# Minibinder contacts on a bacterial SCP2 domain-containing protein

An isoleucine on a helix of the target, a bacterial SCP2 domain-containing protein, lay at the centre of this site. The starting design, a three-helix minibinder of 64 residues, gathered nonpolar side chains around it.

Target sequence: MRVAVFPSDEWLRIYRDRINGSHEYREAALQWEGGIAFVFEAEPNKGVPDDLWAWMDLWHGECRDAHMIEPDGGAAAPYVIRAPYTRWKDVLHGDLDPVKGMMQGKLKLQGDLPTIIRYVRAANELVHLTMTVPTEFLDEAYAR

Starting binder: DKKEELKKKFQKIFKELENGGEESFERVKEAFESLMKEGMEVFDDDDSFYDFFLEVLKEFVKKN

Folding the sequences together gives this model.
């Protein structure tokens, strides 16, 4: 089984394939319009010396594109979610609920929380699908 | 009690957010934001309210 480093272009390509294969996501997100930029804020002691940005073009139940981007490419996205890299690991491990994290400020949302809640079923499926990607975490790959 | 009243209000809001049309969405957003402020005042601290909110949301998702 091939593993991909989280976060990376390869990880996002696999994740995109998982999303596009999910009937549950397609139904729950059918009306969703808006790309999301994800920021993995720097933690130099974990092999993340600078902020990393990812883009996901989510539109009407599909992920039309997903890749790592330069920061200036994502700043105008309708939704931007920022957190330290290790907090994103917590999300992928199921240790941090993203909606709760947003309310607590552990995940910093630039966007519209009521709209996120409207699509909570889609958000739940997106989190579930991250757990289906064969993953090596960047800080663990770096520490080798 | 205040928490049970709040739970019923959130259940109604979640239903309206999920099932409402675009024409009502802005009104429901305003109601949601107002209810969030009301909920913050019912609980002694924010994390207790956020746990309550999440449990009500999870129940809503499970029932539908």
């Amino acid at each position: 089984m091939r593993v991909a480093v989280f976060p990376s272009d390869e990880w996002l390509r696999i994740y995109r394939d998982r999303i596009n294969g999910s009937h549950e996501y397609r139904e729950a997100a059918l009306q969703w319009e808006g790309g999301i930029a994800f920021v993995f804020e720097a933690e130099p002691n974990k092999g993340v010396p600078d902020d990393l940005w990812a883009w996901m073009d989510l539109w009407h139940g599909e992920c039309r594109d997903a890749h790592m981007i330069e920061p200036d490419g994502g700043a105008a996205a309708p939704y931007v979610i920022r957190a330290p890299y290790t907090r994103w690991k917590d999300v992928l491990h199921g240790d941090l609920d993203p909606v709760k994290g947003m309310m607590q400020g552990k995940l910093k949302l630039q966007g519209d929380l009521p709209t996120i809640i409207r699509y909570v079923r889609a958000a739940n499926e997106l989190v579930h699908l991250t757990m289906t990607v064969p993953t090596e975490f960047l800080d663990e790959a770096y520490a080798r | 009690d205040k928490k049970e009243e709040l739970k019923k209000k959130f259940q109604k809001i979640f239903k309206e957010l999920e099932n409402g049309g675009e024409e009502s969405f802005e009104r429901v957003k305003e109601a949601f934001e107002s209810l969030m402020k009301e909920g913050m005042e019912v609980f002694d601290d924010d994390d207790s309210f956020y746990d309550f909110f999440l449990e009500v949301l999870k129940e809503f998702v499970k029932k539908n």

None of these binders was made or assayed, and all structures and binding outcomes are predictions.

That isoleucine, target I117, formed a nonpolar patch with target M103, P114 and V120. Around it ran a polar rim of target D97, K100, Q104, D112, R118 and R121. Each mutant was built on the current lead and compared with it, and every substitution was in the binder.

## Around target P114, I117 and R118

The first mutant combined F25Y and F53Y. Binder F25 had rested against target T115 and R118, and binder F53 against target M103 and I117. Adding the pair was predicted to make binding far weaker, and it was dropped. The mutant could not be placed reliably on the target. A hydroxyl may have been costly to bury near the nonpolar patch, but neither tyrosine was tried alone.

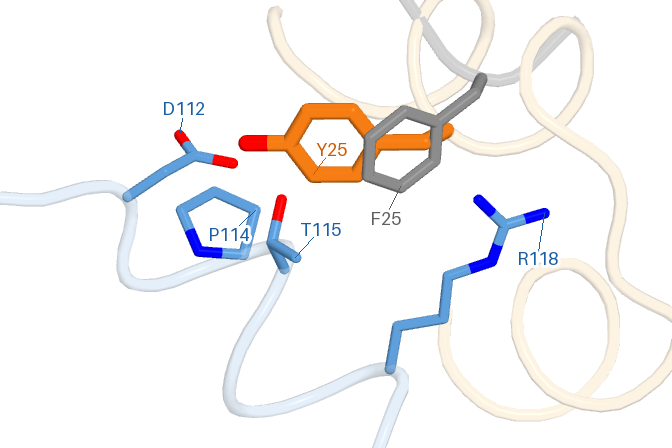
F25Y, overlaid on the earlier design's pose, with the old side chain gray, the new one orange and target D112, P114, T115 and R118 blue. Here and below, any dashes link polar atoms that lie close in one sampled model; a bond that most other predictions lack is treated as absent in the text.

F25L changed the same neighbour of target T115 and R118, while E33Y replaced a glutamate that grazed target P114. Predicted binding after these substitutions was better than that of the starting design, and the mutant became the current lead. Binder L25 kept only target R118, and binder Y33 settled against target P114. Binder K29 gained packing on target D112 and a hydrogen bond to target T115. The smaller leucine may have made room for that lysine, though the credit could not be divided.

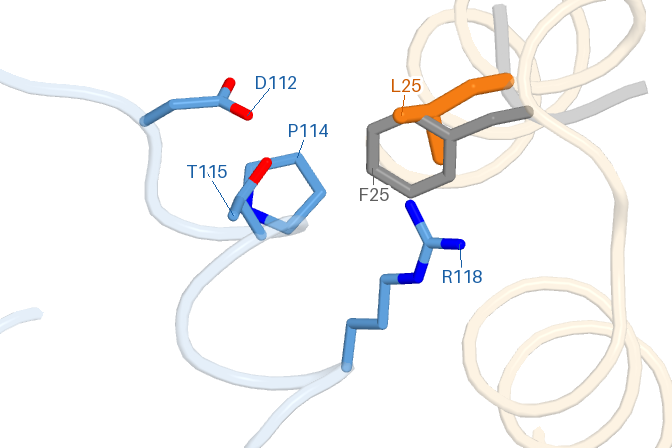
F25L beside target D112, P114, T115 and R118.

L17I came with F53M. Binder L17 had touched target P114, I117 and R118, with a backbone hydrogen bond to the arginine, and binder F53 had covered target M103 and I117. In the prediction, this mutant greatly underperformed the current lead and was set aside. No dependable bound arrangement emerged. Isoleucine branches close to the backbone and may have fitted poorly, but the methionine could also have been responsible.

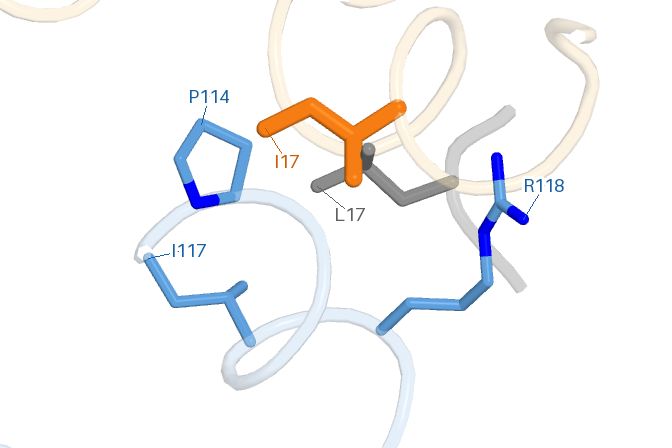
L17I beside target P114, I117 and R118.

F14M changed a contact with target I117, and L25F restored phenylalanine beside target R118. Together they were expected to weaken binding greatly, so the lead stood. Binder M14 still reached target I117, and binder F25 regained target T115, while binder K29 lost its recently acquired contacts. This fitted the idea that a ring at position 25 crowded the lysine, although M14 may have contributed. New packing on target V99, V120 and R121 apparently did not compensate.

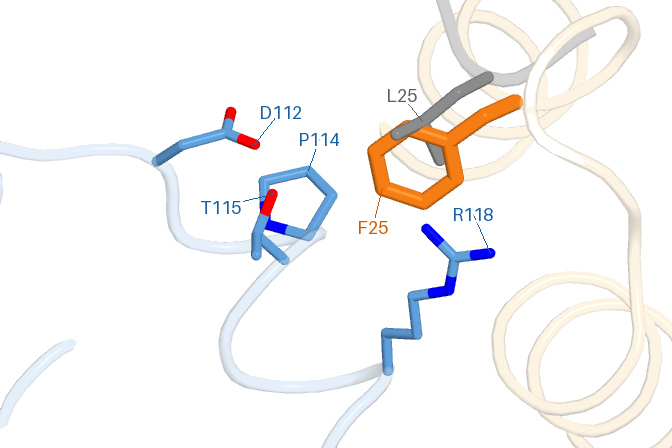
L25F beside target D112, P114, T115 and R118.

## The contact face of binder helix 2

Another mutant carried L17K, F32I, M36R and D51N. Binder L17 and F32 had shared target P114 and I117, binder M36 had touched target M103, and binder D51 had formed a salt bridge with target K100. Modelled binding was far worse than that of the current lead, and nothing was kept. The binder adopted a different pose, in which its K17 and R36 had no stable partners, its I32 met target M103 and its N51 hydrogen-bonded to target K100. Putting charges into a nonpolar face was a plausible cause.

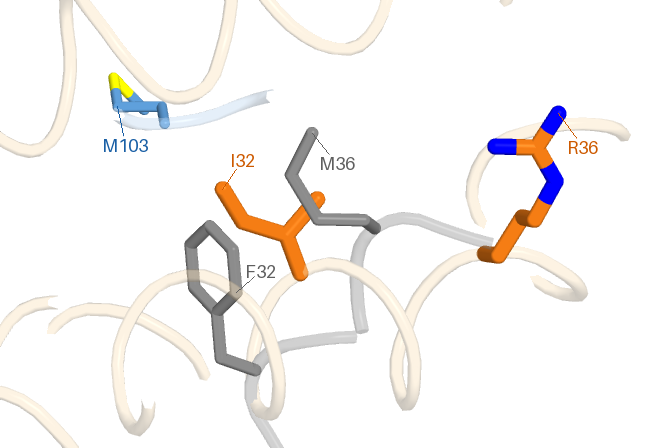
F32I and M36R near target M103, with the old binder overlaid on the new pose.

D1M altered the binder's first residue, which had no lasting target contact, and Y33N removed the ring lying on target P114. This mutant was computed to outperform the current lead and replaced it. Binder M1 stayed off the target, binder N33 only brushed target P114, and binder L17 lost its contact with that proline. The contacts did not explain the gain, but they suggested that the ring at position 33 was dispensable.

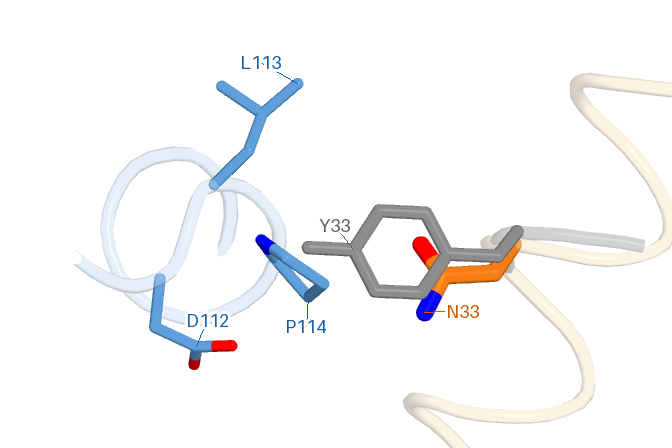
Y33N beside target D112, L113 and P114.

## Binder helix 3 along target D97, K100 and M103

Y50L and L54F were joined by E55G and K63E. Binder Y50 had lain across target K100, M103 and Q104 and hydrogen-bonded to the methionine's backbone. Binder L54 had touched target D97, V99 and K100, while the other two had no regular partners. Adding this set was predicted to weaken binding, and it was dropped. Binder F54 kept the leucine's neighbours, but binder L50 lost target K100 and the hydrogen bond. Binder M36 also left target M103, and binder D47 lost its bond to target Q104. These losses may have mattered, as may glycine's tendency to loosen helices.

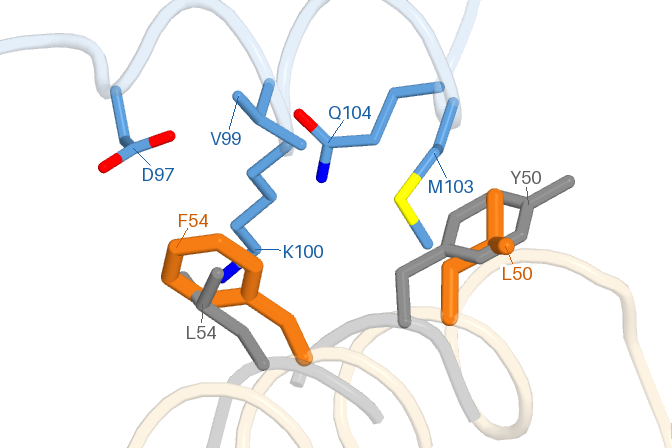
L54F and Y50L beside target D97, V99, K100, M103 and Q104.

F14N, L54I, V61A and N64M came next. Binder F14 had met target I117, and binder L54 target D97, V99 and K100. Binder V61 had held target R121 through packing and a backbone hydrogen bond, while binder N64 skimmed it. Predicted binding was far worse than that of the current lead, which was retained. The mutant's placement was uncertain. Loss of nonpolar bulk at positions 14 and 61 was a reasonable suspect.

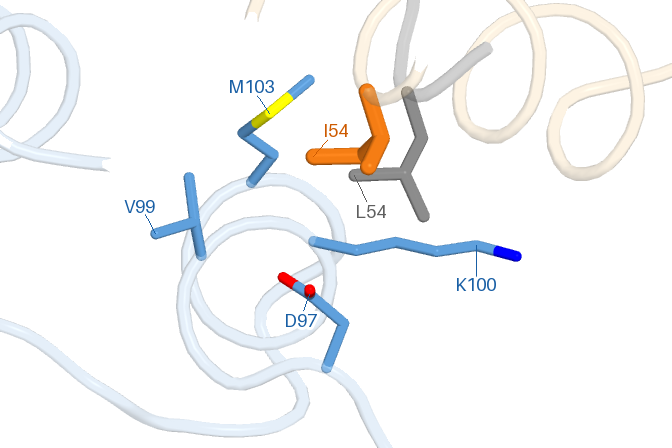
L54I beside target D97, V99, K100 and M103.

L54I was then paired with D47P, which removed a salt bridge to target K100 and a hydrogen bond to target Q104. In the model, the mutant performed like the current lead and was not adopted. Binder P47 made no persistent contact, and binder I54 touched target V99, K100 and M103. The aspartate's bonds therefore seemed expendable, and L54I alone was unlikely to explain the preceding result.

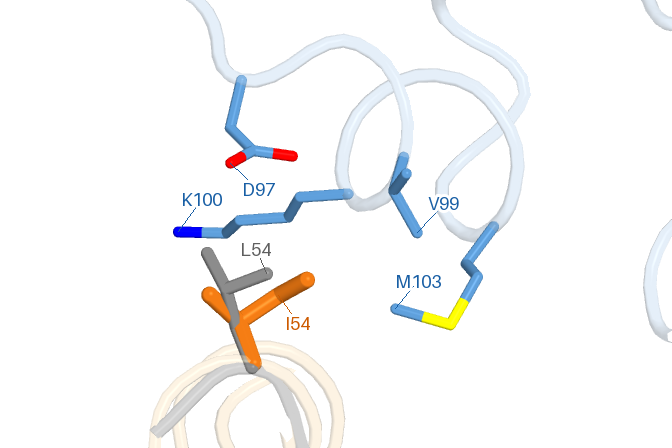
L54I with target D97, V99, K100 and M103.

Y50V removed the ring spanning target K100, M103 and Q104, and K58Y replaced a lysine that scarcely reached target D97. Adding both was expected to leave binding about the same, and neither was carried forward. Binder V50 kept target M103 and Q104. Binder Y58 lay against target D97 and V120 and hydrogen-bonded to the aspartate, which binder L54 no longer touched. The new tyrosine may have offset the loss of the old one, or both changes may have mattered little.

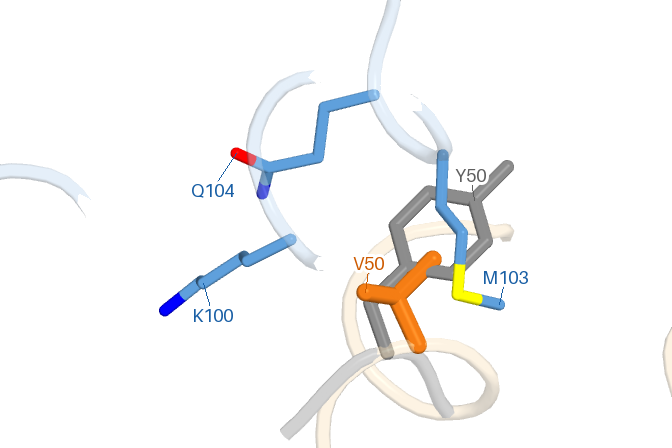
Y50V beside target K100, M103 and Q104.

The next mutant combined F53V, L54H, V56T and F60Y. Binder F53 had covered target M103 and I117, and binder L54 target D97, V99 and K100. Binder V56 had no consistent partner, and binder F60 grazed target R121. Computed binding was better than that of the current lead, and all four substitutions were carried forward. Binder H54 hydrogen-bonded to target D97 while packing on it and target K100, and binder V53 kept only target M103. Binder T56 and Y60 remained peripheral. Binder V61 gained target V120, although contacts elsewhere with target L113, Q104 and K100 lapsed. Histidine plausibly suited the charged rim better than leucine, but its effect was not isolated.

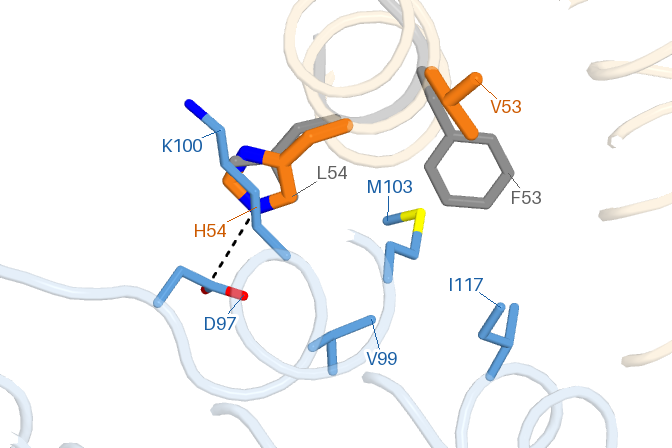
L54H and F53V beside target D97, V99, K100, M103 and I117.

## The rim at target R118 and R121

E22K reversed the charge of a salt-bridge partner of target R118. It came with V61S, at a valine that touched target V120 and made a backbone hydrogen bond to target R121. Adding them was predicted to make binding much weaker, and both were discarded. Binder K22 lost hold of the target, and binder S61 kept only the backbone bond. Repulsion from the arginine and lost nonpolar packing could each have contributed.

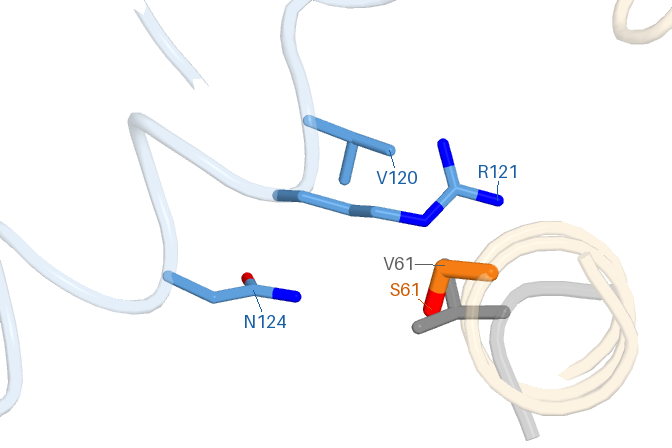
V61S beside target V120, R121 and N124.

E18D shortened a side chain that packed and paired charges with target R121, and G20N replaced a loop glycine lightly touching target R118. Modelled binding was worse than that of the current lead, which stayed in place. Binder D18 kept the salt bridge without the packing, and binder N20 made a backbone hydrogen bond to target R118. Binder D47 regained its bond to target Q104, but binder V61 lost target V120 and R121. Glutamate's extra reach may have helped position the arginine against helix 3.

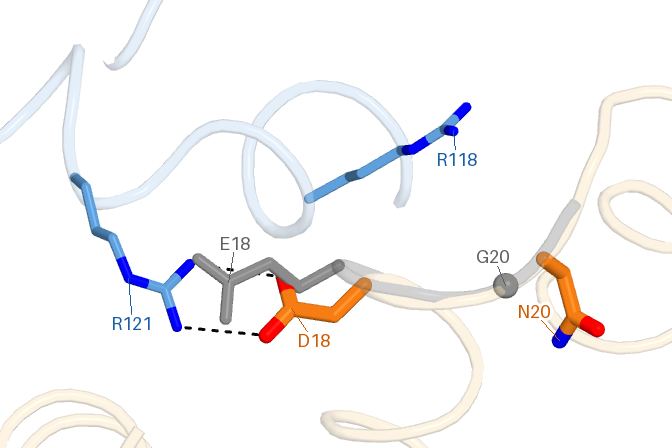
E18D and G20N beside target R118 and R121.

G20K, F32Y, Y60Q and N64Q were made together. Binder F32 had rested on target P114 and I117, while binder G20 brushed target R118 and binder Y60 and N64 brushed target R121. The mutant underperformed the current lead in the prediction and was dropped. Binder Y32 and Q60 kept their predecessors' contacts, binder K20 made a backbone hydrogen bond to target R118, and binder Q64 leaned on target R121. However, binder E22 lost its salt bridge, and binder M36 lost target M103. The added charge or hydroxyl may have disturbed those neighbours.

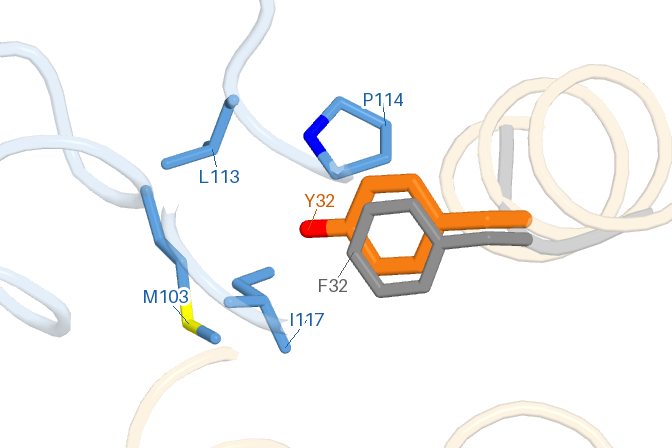
F32Y beside target M103, L113, P114 and I117.

## The nonpolar patch and its borders

F32I changed the ring on target P114 and I117, and V61Q the valine beside target V120 and R121. Adding these substitutions was expected to weaken binding greatly, and the lead was kept. No trustworthy complex was obtained. Both mutants containing I32 had now fared badly, as had all those replacing V61, so either position could have been responsible.

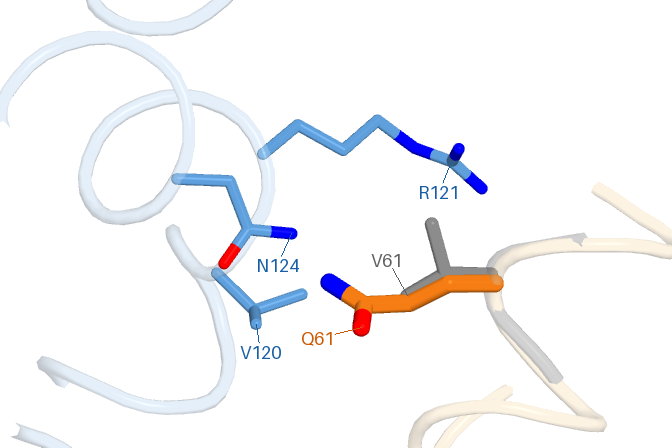
V61Q, overlaid on the earlier design's pose, beside target V120, R121 and N124.

L17M, D47N, H54Q and L57Y followed. Binder L17 had contacted target I117 and R118, and binder L57 target I117 and V120. Binder H54 had engaged target D97 and K100, while binder D47 hardly met target Q104. Predicted binding was far worse than that of the current lead, and the set was rejected. With no reliable pose, the cause remained open, though a bulky tyrosine at position 57 might have crowded the centre of the interface.

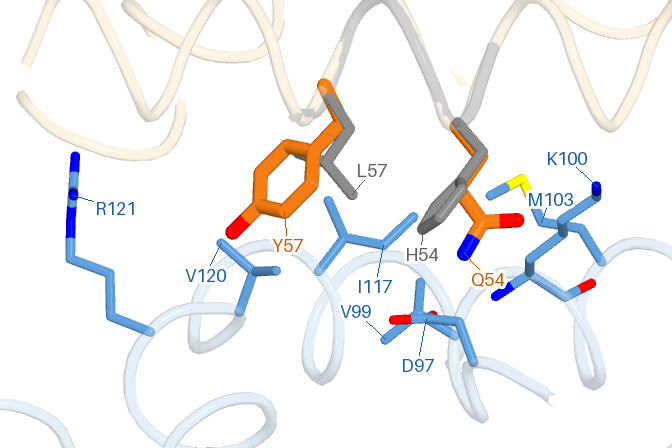
L57Y and H54Q, overlaid on the earlier design's pose, beside target D97, V99, K100, M103, I117, V120 and R121.

L25M altered a contact with target R118, and F32L one with target P114 and I117. This mutant was computed to perform like the current lead and did not replace it. Binder M25 still met target R118, binder L32 kept only target P114, and binder V61 lost target V120. Nonpolar side chains without a branch next to the backbone seemed tolerable at both positions.

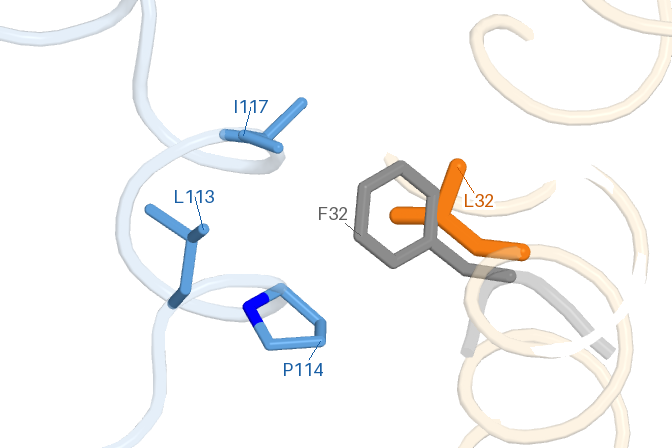
F32L beside target L113, P114 and I117.

E18D, E22Q and D51H changed the salt-bridge partners of target R121, R118 and K100, respectively, and H54S changed the hydrogen-bond partner of target D97. Adding them was predicted to make binding far weaker, and none was kept. Binder D18 retained its salt bridge, but binder Q22 disengaged. Binder H51 hydrogen-bonded to target K100, and binder S54 touched only that lysine. Binder L17 also lost target I117, and binder V61 lost target V120 and R121, as in the other E18D mutant. Weakening the rim may have loosened the central packing too.

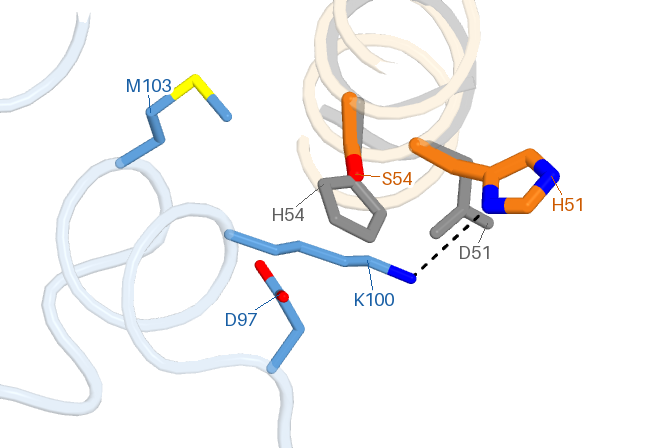
H54S and D51H beside target D97, K100 and M103.

## The whole interface

The best design was the lead established by F53V, L54H, V56T and F60Y, which also carried D1M, F25L and E33N relative to the start. It was predicted to bind far better than the starting design, and its interface was modelled with confidence.

Final binder: MKKEELKKKFQKIFKELENGGEESLERVKEAFNSLMKEGMEVFDDDDSFYDFVHETLKEYVKKN

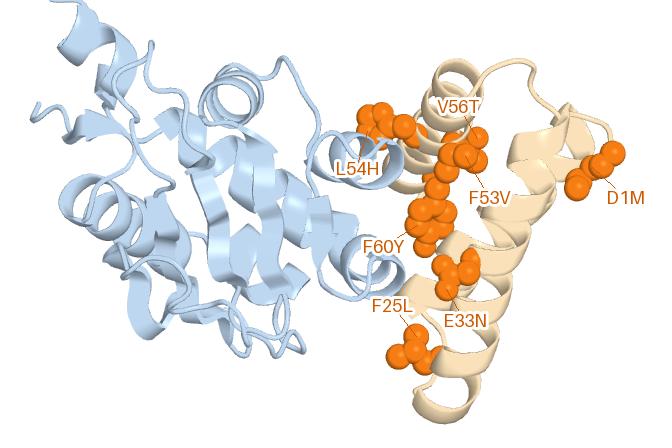
The final complex, with the target pale blue, the binder pale orange and side chains that differ from the start as orange spheres.

The predictions favored a nonpolar centre, with binder F14, L17, F32 and L57 around target I117, binder L57 and V61 on target V120, and binder M36, Y50 and V53 on target M103. Leucine at position 32 and valine at 50 were tolerated in the combinations tried. At position 25 they favored leucine or methionine over a ring, possibly leaving binder K29 room to engage target D112 and T115.

At the rim, they favored complementary polar partners: glutamates at binder positions 18 and 22 for target R121 and R118, aspartate at 51 for target K100, and histidine at 54 for target D97. Binder positions 33 and 47 appeared to need little contact.

Because every mutant carried several substitutions, the warnings remained inferences. The predictions favored keeping charged or polar groups out of binder positions 14, 17, 36 and 61, avoiding tyrosine at 32, 53 and 57 and isoleucine at 17 and 32, and preserving the length of binder E18 and the negative charge of binder E22.